# Reading an antibody interface on the toxin YoeB, one replacement at a time

## The target and its site

The target is YoeB from Candidatus Daviesbacteria, shown here as a sequence that may be one domain of the protein. YoeB toxins are known as mRNA-cutting partners in bacterial toxin-antitoxin pairs.

Target sequence: MNLDPLRPKTVKYLQNHNLTTKFEKQVELLLRDFRHPGLHNELLEPKEFGVRSFRINRSYRALFIYDQDMDTIRIVKITKHYQ

The binder is an antibody Fv, a heavy and a light variable domain. Numbering runs sequentially along each chain, not by an antibody scheme.

Starting design: VH: QVQLQQSGPGLVKPSGTLSLTCAVSGASISSGYHWSWVRQSPGRGLEWIGGINHTGRTKYSPSLKSRVTMSVDQPKNQFSLHLTSVTAADTAVYYCARLQEVDRYWGQGTLVTVSS VL: DIQLTQSPSSLSVSVGDRVTITCRASQAILDNLAWYQQKPGKAPKLLLYAADSLQSGVPSRFSGSGSGTDFTLTISSLQPEDFATYYCQHDFSPYFFGGGTKVEIK

Computed backbone of the complex, before any changes:
Amino acid sequence: MNLDPLRPKTVKYLQNHNLTTKFEKQVELLLRDFRHPGLHNELLEPKEFGVRSFRINRSYRALFIYDQDMDTIRIVKITKHYQ
Amino acid sequence: QVQLQQSGPGLVKPSGTLSLTCAVSGASISSGYHWSWVRQSPGRGLEWIGGINHTGRTKYSPSLKSRVTMSVDQPKNQFSLHLTSVTAADTAVYYCARLQEVDRYWGQGTLVTVSS
Amino acid sequence: DIQLTQSPSSLSVSVGDRVTITCRASQAILDNLAWYQQKPGKAPKLLLYAADSLQSGVPSRFSGSGSGTDFTLTISSLQPEDFATYYCQHDFSPYFFGGGTKVEIK
């Protein structure tokens, strides 16, 4: 399982909110153990769209897609909890 | 800078195999990006054919899946397309491309004609 | 698979016109949409990525908007070099293209 390269706007967002280190740790965990409880990995509604989220910290989550054919994760957005 | 250089024959006989190669320079094919083939028939739109990553995993357009294979050669920093059982409907300009992220790259295009 | 529907399929316009092209996705794709310009005999050229982010070297008369399913490309004042075919493309899952919009001289 591999991570697709981050978009520059995602990198900048992580840096501006001091999330880079914690995000990297959570991605390492996701790639090693997709269902690890510490991720709070959730399939978002509508479920047919295949968008998942994992927890970065108490306030922030990463939204992502898992492509089974490519065995890859793509980060599509970083968001505050409840946004 | 990153360049995608295409090679392969521009003429293929009906029922034969279309084979194209894309050489990547200025970036590693192992960078985690997906590498794609796209085609455009005369007077028609762009059609995504399929993609491959550096581990050799592939995803193909459903309409072409039965006739398409792609491969990656990491040491040569190249990826390739094979389309079997070609007909006149497969006559098109073929592009290799990297279609994700900010920095998107296209090969120069290869007109492949399927003709007796 | 996520379908992209572009409209209109063609436009007949004059230099200086404001041009708006739309792209609708069959499911929400957040901001994962790019716009390309293609001139005859050339590979497509990226104009915008992430729905509204302008690619380096692209004139500021090009702009994009939208998120979710409905996206637009706008040319604020059409220039002679802008007569071309425009494609939307999503990179949410498989990389599919819209059917294209040909912008031609009136």

The site is a patchwork of charge and grease. Acidic residues (Asp4, Asp67, Asp69) lie near basic ones (Arg7, Lys9, Arg74), with hydrophobic surface at Pro5, Phe49, Val51, Ile65, Met70 and Val76. In the starting design the heavy chain mostly covered Asp4, Pro5 and the stretch from Asp67 to Met70, while the light chain covered Arg7, Phe49, Ile65 and Arg74.

Everything below, structures and outcomes alike, was computed by a model scoring the interface; nothing was measured. Each trial was compared with the reference, the best design so far, which at first was the starting design.

## Trial 1: heavy tyrosine 33 to phenylalanine

The predicted binding outlook for heavy tyrosine 33 to phenylalanine was neutral, and the reference stayed as it was. Tyr33, in CDR-H1, packed against the target's Pro5, and Phe33 did the same. The lost hydroxyl had made no contact in the model, which probably explains the small effect.

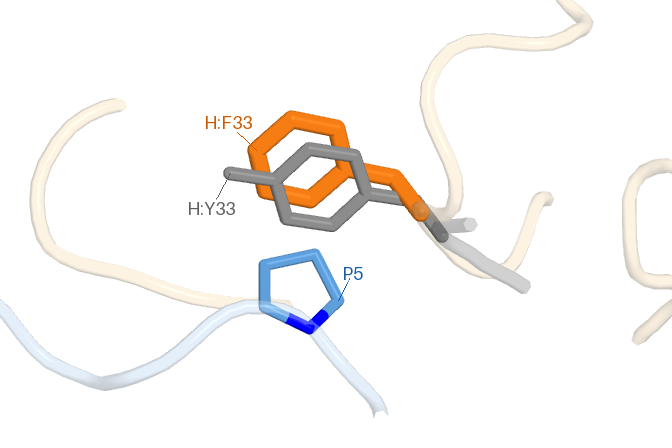
Heavy tyrosine 33 to phenylalanine beside the target's Pro5, with the old side chain in gray, the new one in orange and the target in blue. These views use one predicted model apiece and draw its polar contacts as dashes; the description keeps to bonds found in a majority of the models.

## Trial 2: heavy leucine 99 to phenylalanine, heavy glutamate 101 to proline, light asparagine 32 to phenylalanine

Judged against the reference, this triple variant's predicted hold on the target was firmer, so it became the new reference. In CDR-H3, residue 99 touched nothing before or after. Glu101 had packed on Arg7; Pro101 packed on Pro5 and Arg74. In CDR-L1, Asn32 had only grazed the target, whereas Phe32 packed on Arg7, Ile65 and Arg74. The added hydrophobic contact may have helped, but the trial cannot divide the credit.

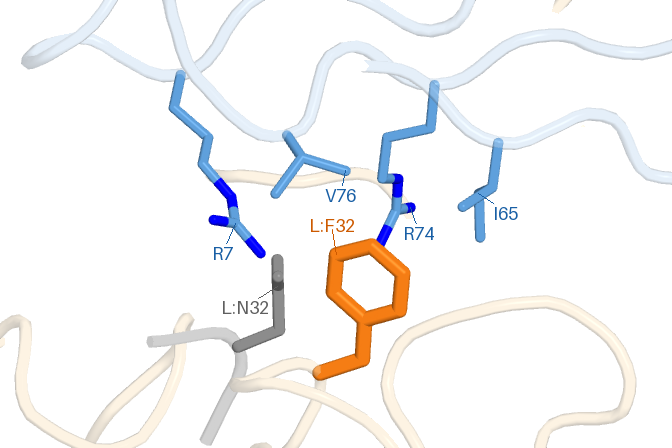
Light asparagine 32 to phenylalanine near the target's Arg7, Ile65, Arg74 and Val76.

## Trial 3: heavy glycine 51 to tryptophan, heavy proline 101 to glutamate, light aspartate 91 to tryptophan

Put simply, these three replacements were predicted to make the binder stick less tightly, and the reference was kept. Glu101 formed a salt bridge with Arg7, Trp91 packed on Arg74, and Trp51 packed on Asp69 and Met70. Yet heavy Asn53 lost its hydrogen bond to the backbone of Met70, and heavy Lys59 its salt bridge with Asp67. Bulky Trp51, replacing a glycine in the same loop as Asn53, may have disturbed these neighbors.

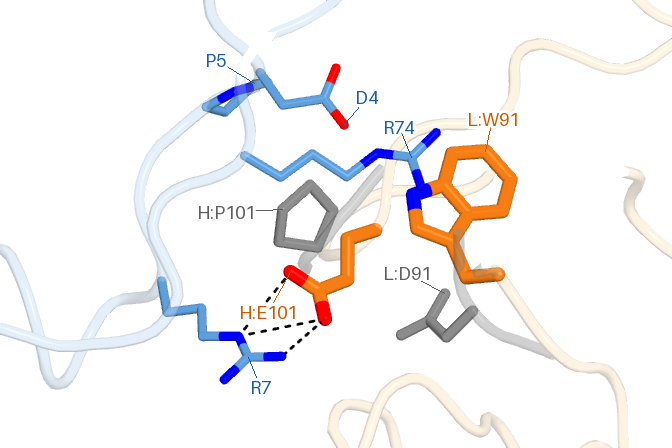
Heavy proline 101 to glutamate and light aspartate 91 to tryptophan near the target's Asp4, Pro5, Arg7 and Arg74.

## Trial 4: light alanine 50 to arginine, light aspartate 91 to glycine

The pair was scored as detrimental in the model, leaving the reference unchanged. Ala50, in CDR-L2, had lightly touched Arg7. Arg50 packed there and hydrogen-bonded to the backbone of Ile75 and Val76, but it put like charge beside Arg7, a plausible cost. Asp91, in CDR-L3, had a backbone hydrogen bond to Arg74; Gly91 made no steady contact.

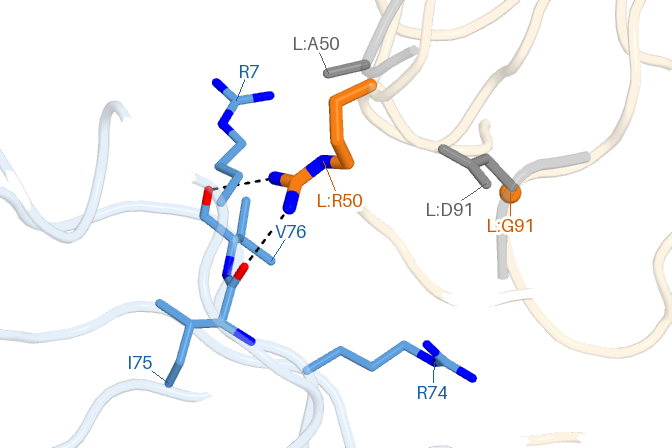
Light alanine 50 to arginine and light aspartate 91 to glycine near the target's Arg7, Arg74, Ile75 and Val76.

## Trial 5: heavy valine 102 to serine, light aspartate 31 to isoleucine, light serine 93 to glutamate

With these three replacements, the binder's predicted affinity fell sharply, and the reference stood. Val102 had packed on Pro8, Asp31 had bridged to Arg7, and Ser93 had hydrogen-bonded to Asp67. The model did not settle on a trustworthy pose for the variant, so its new contacts cannot be read. One likely problem was Glu93, which would bring negative charge toward Asp67.

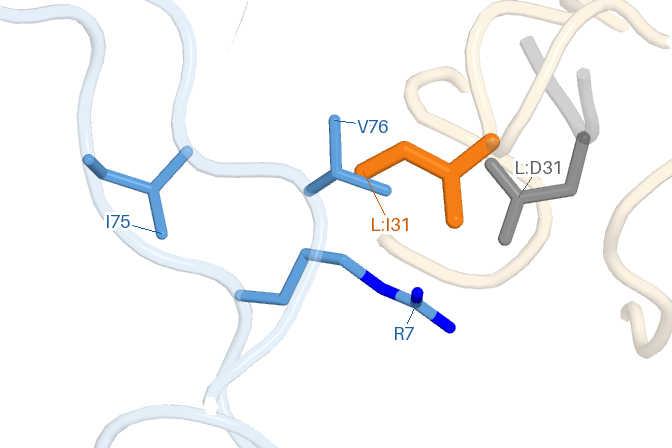
Light aspartate 31 to isoleucine near the target's Arg7, Ile75 and Val76.

## Trial 6: heavy isoleucine 52 to valine, light aspartate 91 to asparagine, light phenylalanine 92 to tyrosine

Predicted affinity was diminished versus the reference, which was retained. Val52 grazed Met70 just as Ile52 had. Asn91 kept the backbone hydrogen bond to Arg74 but not the negative charge, which may have mattered beside an arginine. Tyr92 still packed on Ile65 and hydrogen-bonded to the backbone of Phe49, but it no longer packed on Asp67 or Arg74. Light Ser93 also lost its hydrogen bond to Asp67.

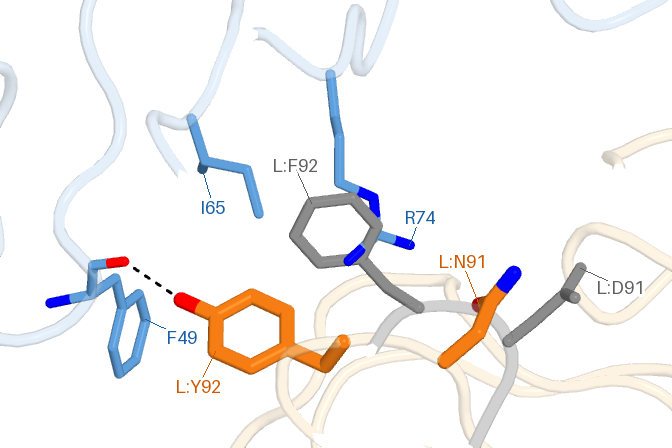
Light phenylalanine 92 to tyrosine and light aspartate 91 to asparagine near the target's Phe49, Ile65 and Arg74, with the old binder laid onto the new pose.

## Trial 7: heavy histidine 34 to tyrosine, heavy glutamine 100 to histidine, light aspartate 31 to glutamate

The predicted outlook for this combination was negative, and the reference stayed in place. Tyr34 kept the packing of His34 on Met70 and Thr72, but exchanged a hydrogen bond to Thr72 for one to Asp67. His100 packed on Pro5 as Gln100 had, and Glu31 preserved the salt bridge with Arg7. These contacts do not explain the loss.

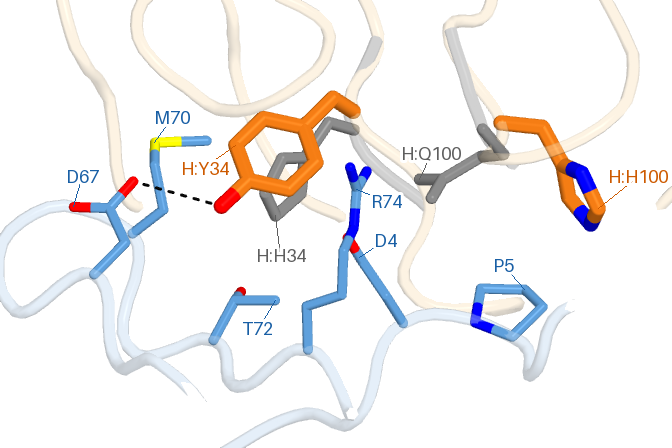
Heavy histidine 34 to tyrosine and heavy glutamine 100 to histidine near the target's Asp4, Pro5, Asp67, Met70, Thr72 and Arg74.

## Trial 8: heavy glutamine 100 to glycine

Judged against the reference, the variant with heavy glutamine 100 to glycine had a firmer predicted hold, and it became the new reference. Gln100, in CDR-H3, had packed on Pro5; Gly100 only brushed Arg74. This was a single replacement, so the gain belongs to it, yet the contacts do not show where it came from.

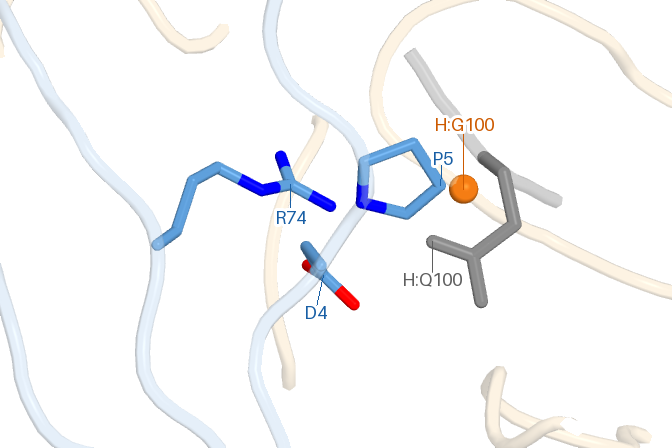
Heavy glutamine 100 to glycine near the target's Asp4, Pro5 and Arg74.

## Trial 9: light aspartate 31 to tyrosine

Put simply, light aspartate 31 to tyrosine was predicted to make the binder stick less tightly; the reference was kept. Asp31 had formed a salt bridge with Arg7. Tyr31 packed on Arg7 and Val76 and hydrogen-bonded to the backbone of Val76. The new contacts apparently did not repay the loss of negative charge opposite a basic residue.

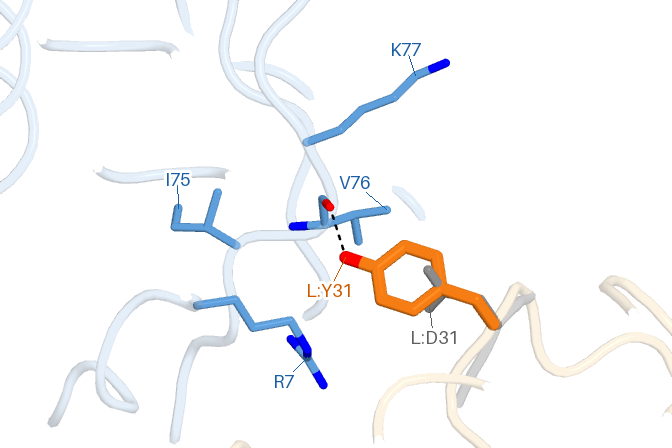
Light aspartate 31 to tyrosine near the target's Arg7, Ile75, Val76 and Lys77.

## Trial 10: light phenylalanine 92 to glycine, light serine 93 to histidine

The model's verdict on this pair was detrimental, and the reference held. Phe92 had packed on Ile65, Asp67 and Arg74, while Gly92 merely grazed Arg74. His93 packed on Met70 but gave up Ser93's hydrogen bond to Asp67. Heavy Lys59 also lost its salt bridge with Asp67. Removing the aromatic ring probably left hydrophobic surface uncovered.

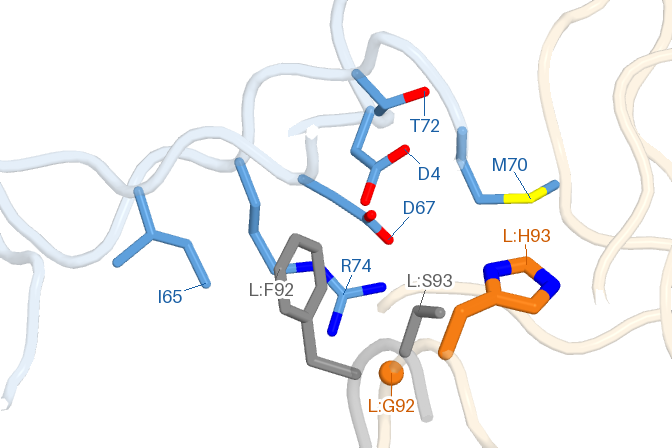
Light phenylalanine 92 to glycine and light serine 93 to histidine near the target's Asp4, Ile65, Asp67, Met70, Thr72 and Arg74.

## Trial 11: heavy histidine 34 to tryptophan, heavy glycine 100 to glutamine, heavy proline 101 to tyrosine

With this trio, predicted affinity fell by a large margin, so the reference was unchanged. Trp34 kept its packing on Met70 and hydrogen-bonded to Thr72, and Gln100 hydrogen-bonded to Asp4. Tyr101, however, packed only on Pro5, where Pro101 had also covered Asp4 and Arg74. Heavy Asn53 and Lys59 lost polar contacts with Met70 and Asp67. Three larger side chains may have been too much bulk to fit together.

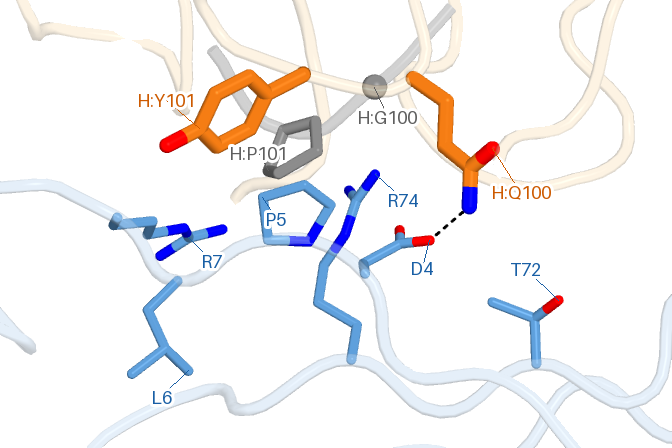
Heavy proline 101 to tyrosine and heavy glycine 100 to glutamine near the target's Asp4, Pro5, Leu6, Arg7, Thr72 and Arg74.

## Trial 12: heavy lysine 59 to glutamate, light aspartate 91 to tyrosine, light phenylalanine 92 to leucine

Predicted affinity was far below that of the reference, which remained. Lys59, in CDR-H2, had bridged to Asp67 and Asp69; Asp91 had its backbone hydrogen bond to Arg74; Phe92 had packed on Ile65, Asp67 and Arg74. The variant's modelled pose was too uncertain to interpret. Glu59 would set negative charge against two aspartates, a likely contributor.

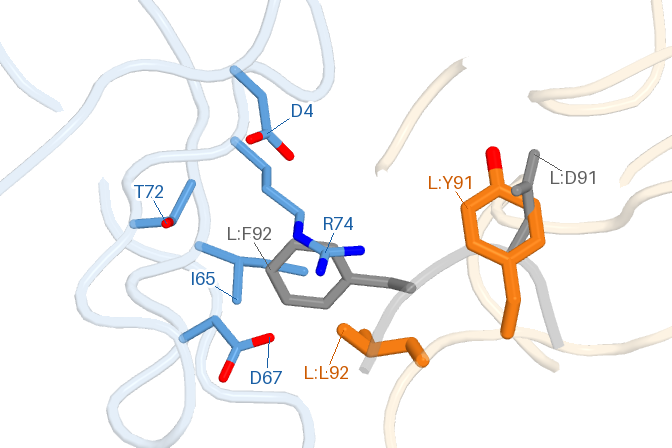
Light phenylalanine 92 to leucine and light aspartate 91 to tyrosine near the target's Asp4, Ile65, Asp67, Thr72 and Arg74.

## Trial 13: light phenylalanine 32 to histidine

The predicted outlook for light phenylalanine 32 to histidine was neutral, and the reference was not replaced. Phe32 had packed on Arg7, Ile65 and Arg74. His32 packed on Arg7 and Val76, with hydrogen bonds to Arg7 and the backbone of Val76. Polar contacts seem to have roughly offset the lost hydrophobic ones.

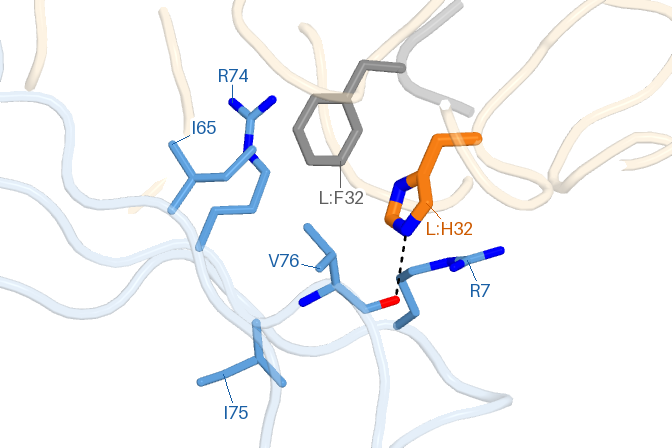
Light phenylalanine 32 to histidine near the target's Arg7, Ile65, Arg74, Ile75 and Val76.

## Trial 14: light phenylalanine 32 to leucine, light tyrosine 49 to lysine, light serine 93 to proline

Judged against the reference, this variant's predicted hold was neither firmer nor looser, so nothing was carried forward. Leu32 packed only on Ile65. Lys49 touched nothing, but Tyr49 had barely reached Pro8. Pro93 packed on Asp67 and Met70 in place of Ser93's hydrogen bond to Asp67. Heavy Arg57 gained a salt bridge with Asp71, which may have balanced some losses.

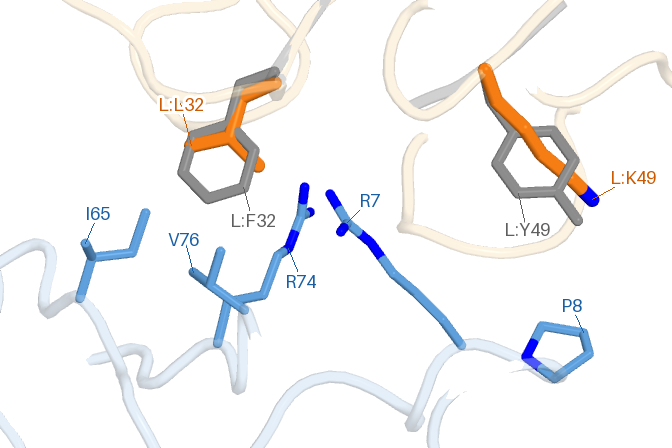
Light phenylalanine 32 to leucine and light tyrosine 49 to lysine near the target's Arg7, Pro8, Ile65, Arg74 and Val76.

## Trial 15: light aspartate 31 to phenylalanine, light serine 93 to asparagine

Put simply, this pair was predicted to make the binder stick much less tightly, and the reference survived. Phe31 packed on Arg7 and Val76 but could not replace Asp31's salt bridge with Arg7, a probable cost. Asn93 only skimmed Asp69, losing Ser93's hydrogen bond to Asp67.

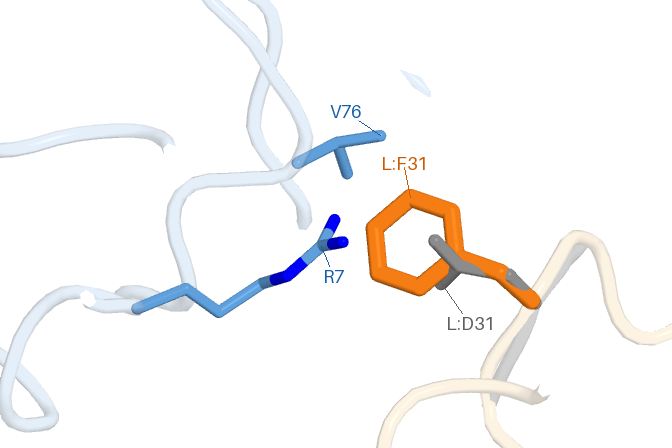
Light aspartate 31 to phenylalanine near the target's Arg7 and Val76.

## Trial 16: heavy histidine 34 to asparagine, heavy asparagine 53 to glutamine, heavy glycine 100 to leucine

The computed verdict was strongly detrimental, and the reference stayed. Gln53 kept the hydrogen bond to the backbone of Met70 and added others to Asn2 and Thr72. Leu100 packed on Pro5, but heavy Pro101 lost its packing on Asp4 and Arg74. Asn34 barely met Met70, perhaps because it is smaller than His34.

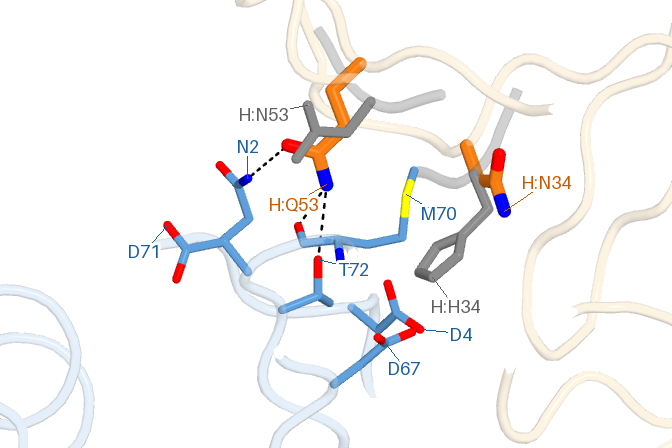
Heavy asparagine 53 to glutamine and heavy histidine 34 to asparagine near the target's Asn2, Asp4, Asp67, Met70, Asp71 and Thr72.

## Trial 17: light leucine 30 to isoleucine, light phenylalanine 32 to glutamine

With these two replacements, the binder's predicted affinity rose, and the variant became the new reference. Leu30 had packed on Val51; Ile30 packed on Val51 and Ile65. Gln32 hydrogen-bonded to Arg7 and Arg74 while still packing on Ile65. Heavy Pro101 gained a backbone hydrogen bond to Arg7, though light Asp31 lost its salt bridge there. An uncharged polar side chain may suit the space between two arginines, but the replacements were not tested apart.

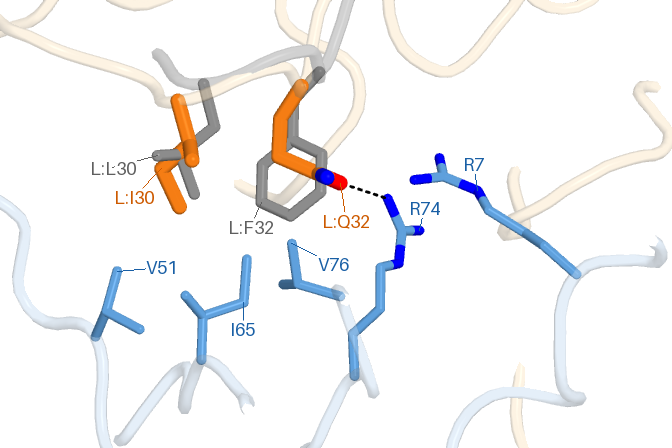
Light phenylalanine 32 to glutamine and light leucine 30 to isoleucine near the target's Arg7, Val51, Ile65, Arg74 and Val76.

## Trial 18: heavy glycine 32 to asparagine, light glutamine 32 to arginine, light proline 94 to threonine

Predicted affinity was greatly diminished versus the reference, which was kept. Heavy Asn32 gained a hydrogen bond to the backbone of Leu3, and Thr94 just touched Arg74. Light Arg32 packed on Arg7, Arg74 and Val76, but its positive charge sat beside both arginines, where repulsion was likely. Heavy Pro101 also lost its backbone hydrogen bond to Arg7.

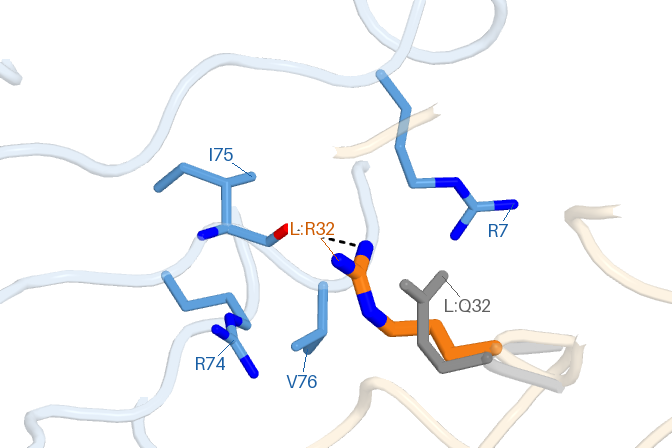
Light glutamine 32 to arginine near the target's Arg7, Arg74, Ile75 and Val76, with the old binder laid onto the new pose.

## The final design

The best design overall was the one from trial 17. It carried heavy Phe99, Gly100 and Pro101 with light Ile30 and Gln32, and was predicted to bind far better than the starting design.

Final design: VH: QVQLQQSGPGLVKPSGTLSLTCAVSGASISSGYHWSWVRQSPGRGLEWIGGINHTGRTKYSPSLKSRVTMSVDQPKNQFSLHLTSVTAADTAVYYCARFGPVDRYWGQGTLVTVSS VL: DIQLTQSPSSLSVSVGDRVTITCRASQAIIDQLAWYQQKPGKAPKLLLYAADSLQSGVPSRFSGSGSGTDFTLTISSLQPEDFATYYCQHDFSPYFFGGGTKVEIK

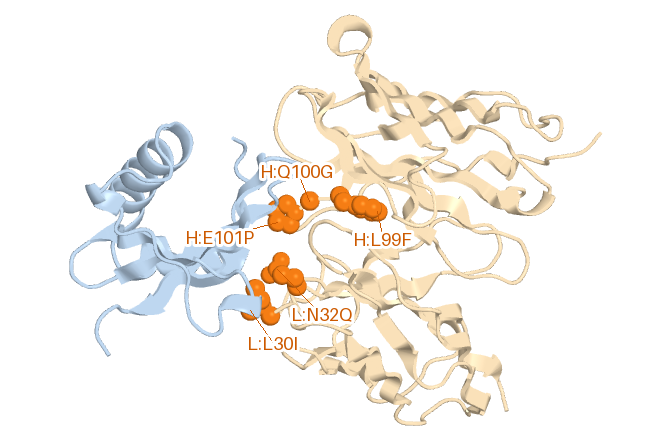
The whole final complex, with the target in pale blue, the binder in pale orange and the side chains that differ from the start as orange spheres.

## What this target wants from a binder

On the heavy chain, the predictions favor a positive side chain at 59, facing Asp67 and Asp69, supported by Arg57 and Asn53 along the loop from Gln68 to Asp71. Position 33 needs an aromatic ring against Pro5, with or without the hydroxyl. Glycine at 100 has the clearest support, since it was tested alone; larger residues there appeared only in weaker combinations. Proline at 101 fits the same pattern, but was never isolated.

On the light chain, the predictions favor aspartate at 31: tyrosine alone was worse, and other substitutes fared badly in combinations, although the final model shows no salt bridge from Asp31. Asp91 beside Arg74 and Phe92 over Ile65 also look worth keeping, though their replacements were always tested in company. Position 32 tolerated several side chains, with glutamine in the best design, and position 30 suits a branched hydrophobic residue.

The main thing to avoid is like charge: positive side chains near Arg7 and Arg74, or negative ones near Asp67 and Asp69. Extra bulk or extra hydrogen bonds did not reliably help, so a new contact is best weighed against those it displaces.